Scientist: The target is a bacterial ParB/Sulfiredoxin domain-containing protein: MNMPLEEVLKLETRLPLHLVEISPGLEEDIRQNGIREPIEIRIREDGSMIVWDGLHRLSIAKKIGLEYVPVILVPMY

The starting nanobody, numbered sequentially along its chain, is: EVQLVESGGGLVQPGGSLRLSCAASGRTFSIIYMAWYRQAPGKGRELVAGIFVAGITDYADSVKGRFTISRDNAKNTLYLQMNSLRPEDTAVYYCVATLLRRDGRVIVINPNEGYWGQGTLVTVSS

Modelled complex:
């Protein structure tokens, strides 16, 4: 599914997003082809969410100003 | 097992405001997503706004900046604040809720398999 980037950026992340270095190669691929591997968001039983995987893709999405990002929702356990 | 009851519809002038409510009851503990859909005469149902329990929201382009979806998780109540109403907003507004459902490793959100209320009519006219 696709989620608004501005809303995904409000979620807890497994690592602080500012510590994630952006690869120029990945950035160029995303500019040309979009995000092909969805960002993994894990959901706890209480409905709370954490970005588990895809922090480099998320950082690039923020840098280049995508409106939506593709995500998958996965149970925390 | 989940019942949804909408309220707050009515007749309002262009530029006016309404607040819709949707009370959820029954086995509500596994609701992870709620949304408002609308259906104008002669048209299909369309997404107006959706919200996850975690607070992620999404809006149809036609209502961005005018409508605000919100949820009170303790009361299991969904709200839609509708401002700057236009005649094009005239429709039956439906509340929908989806439960947490796995399909293998992933969670699936499908409003067509969710629980739906009976709808509340909003008419925007002079």
């Amino acid at each position: 599914m696709n989620m608004p980037l501005e809303e995904v950026l409000k979620l807890e992340t497994r690592l602080p997003l500012h510590l994630v270095e952006i690869s120029p190669g990945l950035e160029e691929d995303i500019r040309q082809n979009g995000i092909r591997e969805p960002i993994e968001i894990r959901i706890r039983e209480d409905g709370s969410m954490i970005v588990w995987d895809g922090l480099h893709r998320l950082s690039i999405a923020k840098k280049i100003g995508l409106e939506y990002v593709p995500v998958i929702l996965v149970p925390m356990y | 097992e989940v019942q949804l009851v909408e309220s707050g519809g009515g007749l309002v002038q262009p530029g006016g405001s309404l607040r819709l409510s949707c009370a959820a009851s029954g086995r509500t503990f596994s609701i992870i997503y709620m949304a408002w859909y609308r259906q104008a005469p002669g048209k299909g149902r369309e997404l107006v706004a959706g919200i996850f329990v975690a607070g992620i929201t999404d809006y149809a382009d036609s209502v961005k900046g005018r409508f605000t979806i919100s949820r009170d998780n303790a009361k299991n109540t969904l709200y839609l604040q509708m401002n700057s109403l236009r005649p094009e907003d005239t429709a039956v507004y439906y509340c929908v809720a989806t439960l947490l459902r796995r399909d293998g490793r992933v969670i699936v959100i499908n409003p067509n398999e969710g629980y739906w209320g009976q709808g509340t009519l909003v008419t925007v006219s002079s």

All structures and effects on binding here are computed, not measured.

Binder Ile56, in CDR2, rests against target Met3, Glu7 and Leu11. Is predicted binding better after Ile56Asn, or not?

Colleague: It's far worse, and no reliable pose emerges. A polar amide probably suits the greasy methionine and leucine poorly.

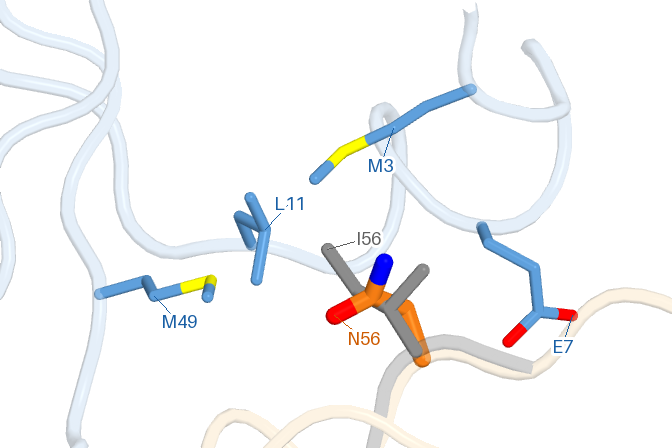
Ile56Asn overlaid on the earlier pose, with the old side chain gray, the new orange, and target Met3, Glu7, Leu11 and Met49 blue. In every panel, a dashed line is a polar contact in that particular model; the text follows the consensus of the predictions, so the two can differ.

Scientist: Binder Gly55 grazes target Glu7, while Asp58 contacts target Pro4 and hydrogen-bonds to Tyr68. Might Gly55Gln+Asp58Pro make a weaker binder?

Colleague: Yes, far weaker in prediction, with no convincing placement. Proline cannot supply that hydrogen bond, and either replacement could strain the backbone.

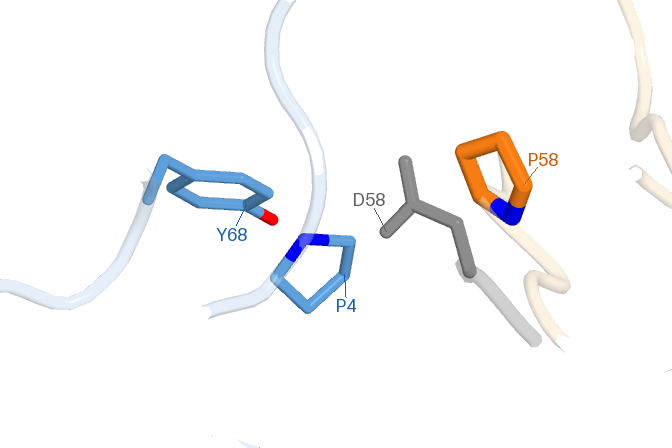
Asp58Pro beside target Pro4 and Tyr68.

Scientist: In CDR3, Asp103 and Gly104 make no lasting target contact. Would Asp103Gly+Gly104Ala bind less well than the parent sequence, our best so far?

Colleague: No, it's predicted to bind better, so both replacements carry forward. Ala104 only brushes target Pro75, binder Arg102 leaves that proline, and binder Arg105 loses its salt bridge to target Glu40. These contacts don't explain the gain.

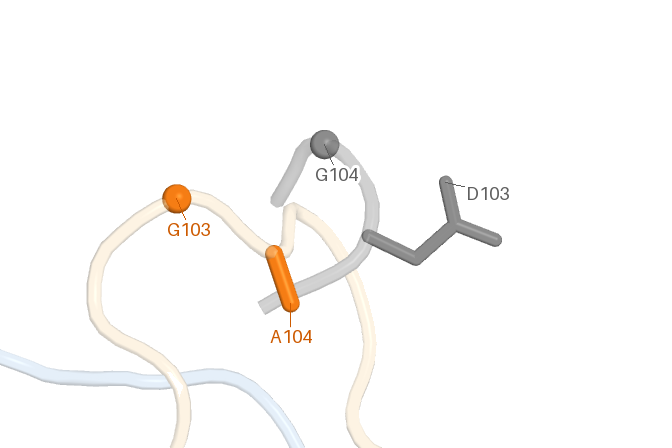
Asp103Gly+Gly104Ala, with the old binder overlaid on the new pose.

Scientist: Binder Thr57 hydrogen-bonds through its backbone to target Glu7, and Asp58 meets target Pro4 and Tyr68. Is Thr57Tyr+Asp58Trp harmful or helpful?

Colleague: Harmful, as modelled. Tyr57 keeps the backbone bond, and Trp58 lies against target Met1 and Pro4. Losing the Tyr68 bond may outweigh new backbone bonds from binder Gly103 and Ala104 to target Tyr77.

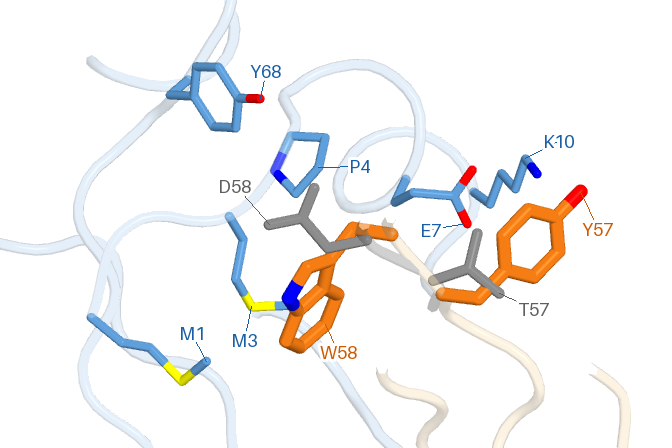
Thr57Tyr+Asp58Trp near target Met1, Pro4, Glu7 and Tyr68.

Scientist: Binder Val53 touches target Gly47. Binder Ile107 nestles among target Ile43, Leu73 and Pro75, pairing backbones with Leu73. Is binding better after Val53Tyr+Ile107Gln?

Colleague: No, the prediction is far worse, with no dependable pose. Tyrosine may crowd its site, or glutamine may be too polar for that hydrophobic patch.

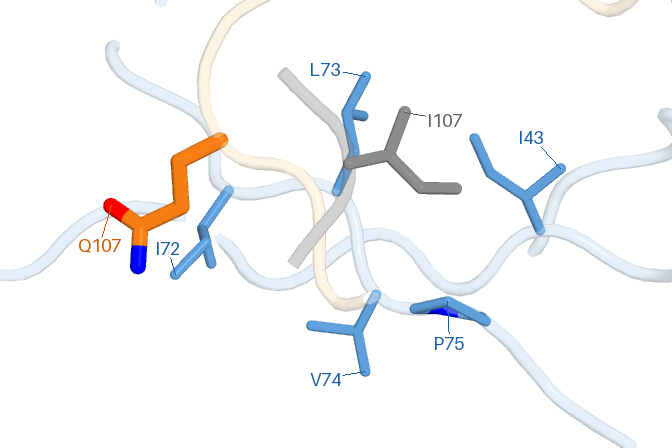
Ile107Gln overlaid on the earlier pose near target Ile43, Leu73 and Pro75.

Scientist: Back at binder Ile56, against target Met3, Glu7 and Leu11, I wonder whether Ile56Tyr weakens binding.

Colleague: Yes, the computed loss is large, and the placement is uncertain. With asparagine also failing, this site seems to prefer something compact and nonpolar.

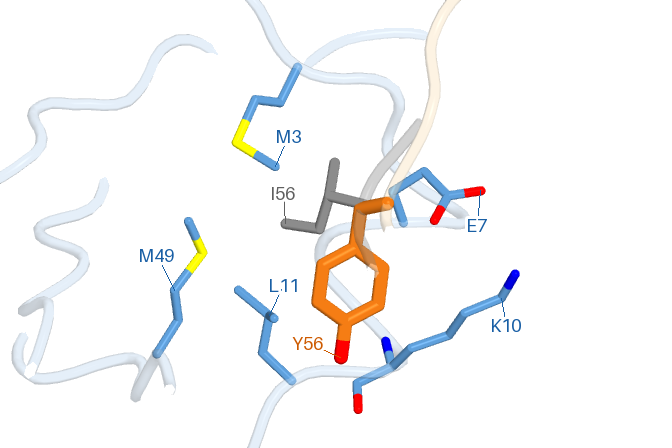
Ile56Tyr among target Met3, Glu7, Leu11 and Met49.

Scientist: Binder Phe52 lies against target Met1, Met3, Met49 and Leu73, and Ile107 against target Ile43, Leu73 and Pro75. Would Phe52Trp+Ile107Arg bind less well than the parent sequence?

Colleague: Yes, much less well in prediction, without a credible pose. Burying arginine's charge is a plausible cost, though the larger ring could contribute.

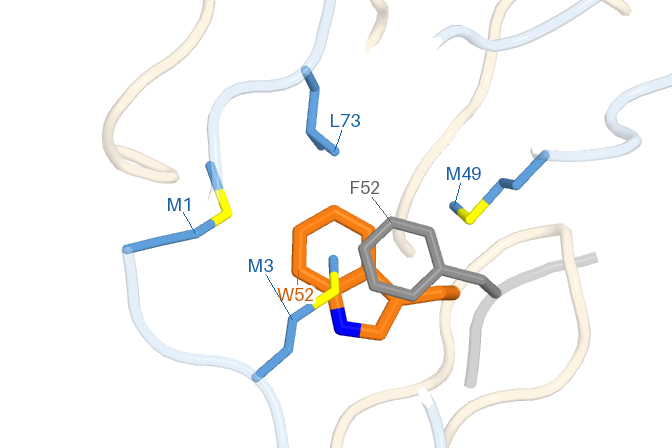
Phe52Trp among target Met1, Met3, Met49 and Leu73.

Scientist: CDR1's Ile32 contacts target Ile43, and Phe52 sits in that methionine cluster. Is Ile32His+Phe52Trp harmful or helpful?

Colleague: Predicted to be harmful. Both positions keep their partners, leaving the cause unclear. Binder Leu100 gains contact with target Tyr77, while binder Ile109 loses target Met1. Since Trp52 allows a pose here, Arg107 looks more suspect in the previous candidate.

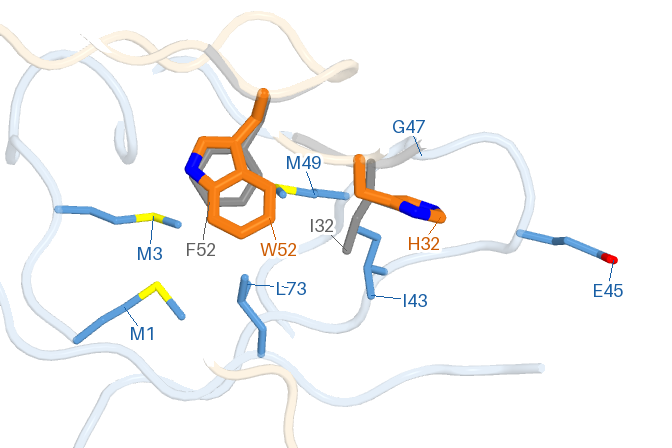
Ile32His+Phe52Trp near target Met1, Met3, Ile43, Met49 and Leu73.

Scientist: Binder Ile56 still touches target Met3, Glu7 and Leu11. Is predicted binding better after Ile56Pro, or not?

Colleague: Better, yes, and this becomes the parent sequence. Pro56 keeps target Met3 and Leu11 and trades Glu7 for Met49. Binder Ile109 gains target Leu73, while binder Val53 leaves target Gly47. The compact nonpolar ring probably fits this patch better than asparagine or tyrosine, and may steady the loop.

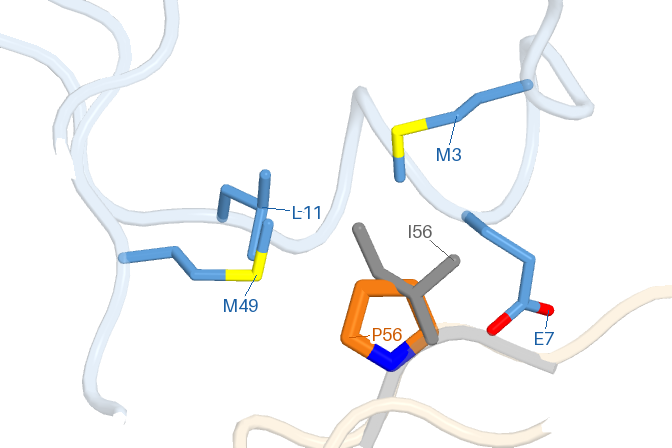
Ile56Pro among target Met3, Glu7, Leu11 and Met49.

Scientist: CDR3's Ile109 now contacts target Met1 and Leu73. Could you tell me if Ile109Leu makes a weaker binder?

Colleague: Not weaker, just about equivalent in prediction, so isoleucine stays. Leucine keeps only Met1, suggesting the Leu73 contact adds little here.

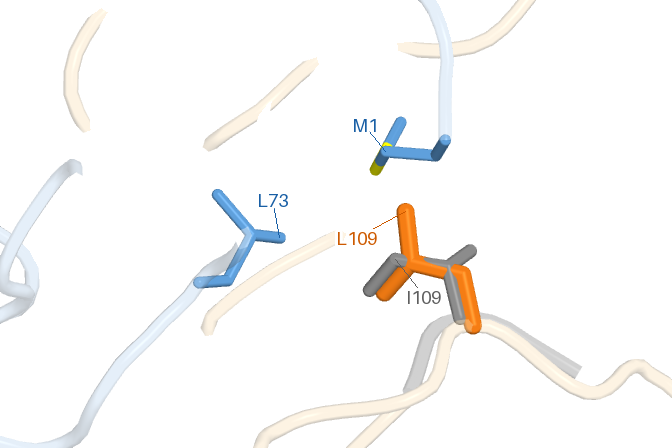
Ile109Leu beside target Met1 and Leu73.

Scientist: With binder Asp58 on target Pro4 and Tyr68, and Ile109 on target Met1 and Leu73, would Asp58Thr+Ile109Met bind less well?

Colleague: Yes, far less well, as modelled. Thr58 retains only Pro4, and Met109 only Met1. Leucine gave up Leu73 harmlessly, so the missing Tyr68 interaction is the likelier cause.

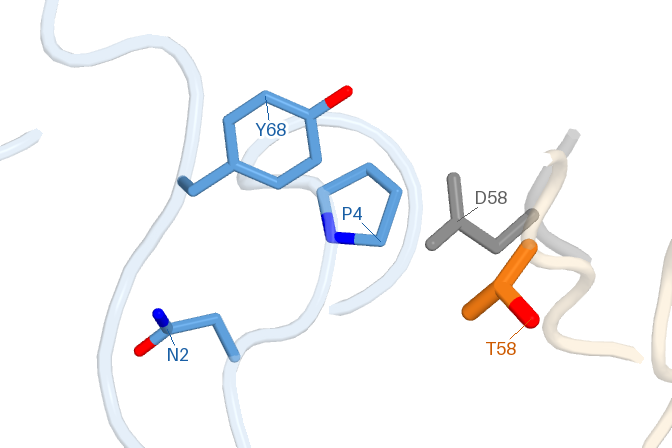
Asp58Thr near target Asn2, Pro4 and Tyr68.

Scientist: Binder Thr57 has its backbone bond to target Glu7, and Leu100 skims target Arg44, Glu45 and Pro75. Is Thr57Arg+Leu100Asp harmful or helpful?

Colleague: Very harmful in prediction, with no trustworthy pose. Aspartate might repel target Glu45, but the replacements' effects can't be separated.

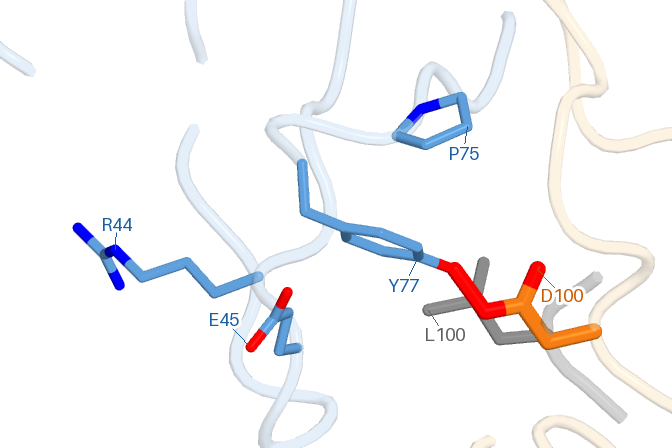
Leu100Asp near target Arg44, Glu45, Pro75 and Tyr77.

Scientist: Binder Pro56 meets target Met3, Leu11 and Met49, while Ile107 meets target Ile43, Leu73 and Pro75. Is binding better after Pro56Asn+Ile107Val?

Colleague: No, it's expected to be far worse, and the pose is unresolved. Asparagine already failed alone at 56, so this says little about valine.

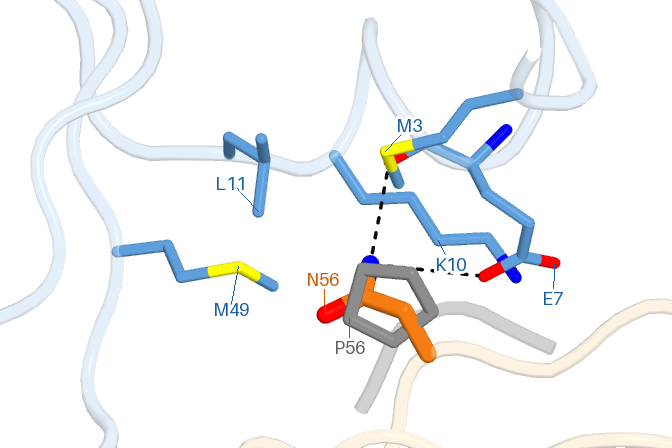
Pro56Asn among target Met3, Glu7, Leu11 and Met49.

Scientist: Binder Gly55 lightly touches target Glu7, and Asp58 engages target Pro4 and Tyr68. I wonder whether Gly55Leu+Asp58Glu makes a weaker binder.

Colleague: Yes, much weaker by computation, with no reliable placement. Glutamate keeps the charge but may overshoot Tyr68, or the loop may need glycine's flexibility.

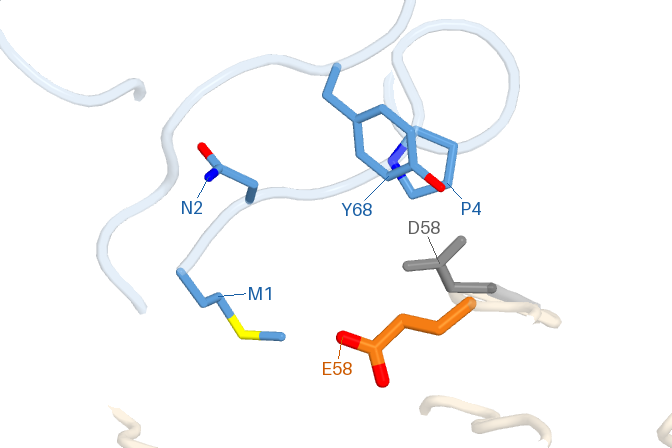
Asp58Glu overlaid on the earlier pose near target Pro4 and Tyr68.

Scientist: CDR1's Phe29 grazes target Glu45, and binder Ala104 grazes target Pro75. Would Phe29Ser+Ala104Gly bind less well than the parent sequence?

Colleague: Yes, the predicted drop is large. Ser29 has no lasting contact, and Gly104 still brushes Pro75. Binder Asp58 and Val106 lose their packing against target Tyr68 and Ile72, respectively. A second consecutive glycine may loosen CDR3.

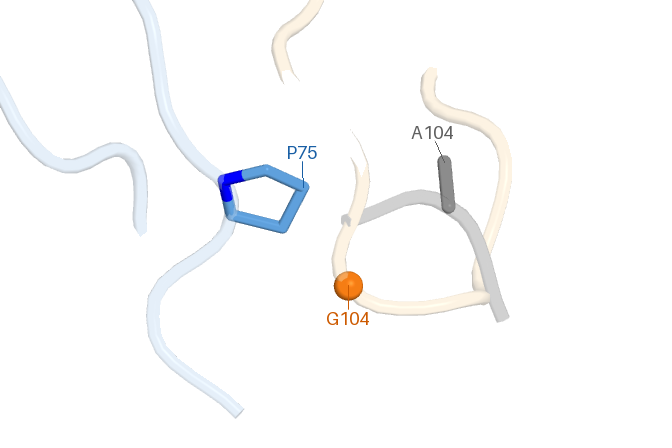
Ala104Gly beside target Pro75, with the old binder overlaid on the new pose.

Scientist: Binder Phe29 again skims target Glu45, and CDR3's Asn110 has no steady partner. Is Phe29Ser+Asn110Asp harmful or helpful?

Colleague: Helpful, as modelled, and both are kept. Ser29 grazes Glu45, and Asp110 has no steady partner either. Framework Lys64 gains a salt bridge to target Glu67, while binder Arg102 loses one to target Glu45, so the benefit may be indirect. Neither replacement earns sole credit, but Ala104Gly now seems the likelier problem in the previous candidate.

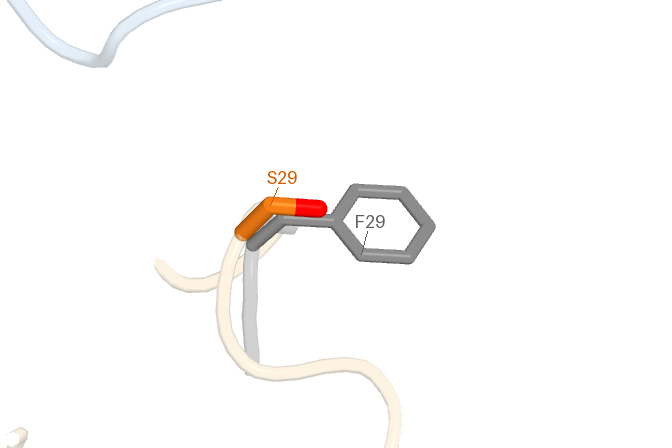
Phe29Ser in close-up.

Scientist: With binder Ser29 just reaching target Glu45, is predicted binding better after Ser29Arg?

Colleague: Not better; about unchanged, so serine stays. Arginine also only brushes Glu45, and opposite charges probably offer little without a steady salt bridge.

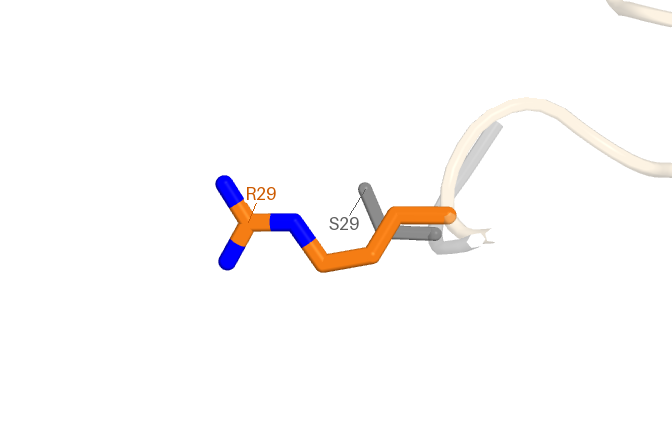
Ser29Arg in close-up.

Scientist: Which candidate is best overall?

Colleague: Phe29Ser+Ile56Pro+Asp103Gly+Gly104Ala+Asn110Asp, predicted to bind far better than the start, with a confidently modelled interface: EVQLVESGGGLVQPGGSLRLSCAASGRTSSIIYMAWYRQAPGKGRELVAGIFVAGPTDYADSVKGRFTISRDNAKNTLYLQMNSLRPEDTAVYYCVATLLRRGARVIVIDPNEGYWGQGTLVTVSS

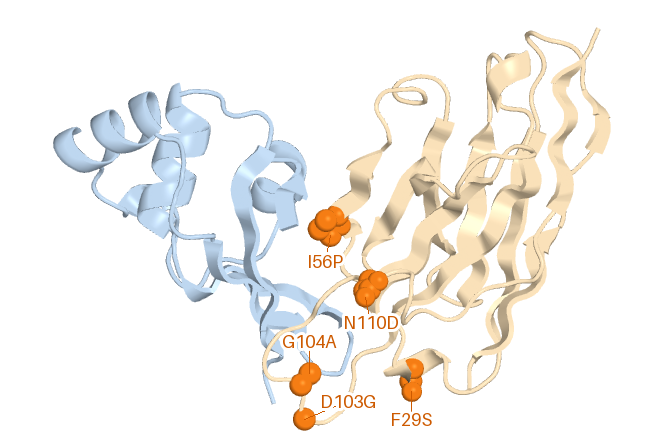
The final complex, with the target pale blue, the binder pale orange and side chains that differ from the start as orange spheres.

Scientist: What does this target want from a binder?

Colleague: The predictions favor closely fitted hydrophobic side chains. In CDR2, aromatic Phe52 covers target Met1, Met3, Met49 and Leu73, while compact Pro56 meets target Met3, Leu11 and Met49. In CDR3, aliphatic Ile107 covers target Ile43, Leu73 and Pro75. Binder Ile32, Ala54, Val106 and Ile109 extend the packing, with leucine tolerated at 109.

Polar contacts complete the fit. Binder Asp58 hydrogen-bonds to target Tyr68, and binder Lys64 engages target Glu67 and Tyr68. The binder's backbone bonds to target Glu7 through Thr57, to Leu73 through Ile107, and to Tyr77 through Gly103 and Ala104.

The predictions also favor keeping the binder pairs Gly103 with Ala104 and Ser29 with Asp110, and avoiding polar or bulky residues at 56. Less certainly, because those replacements came in pairs, they discourage replacing Asp58, enlarging Gly55 or Phe52, and putting polar or charged side chains at 107.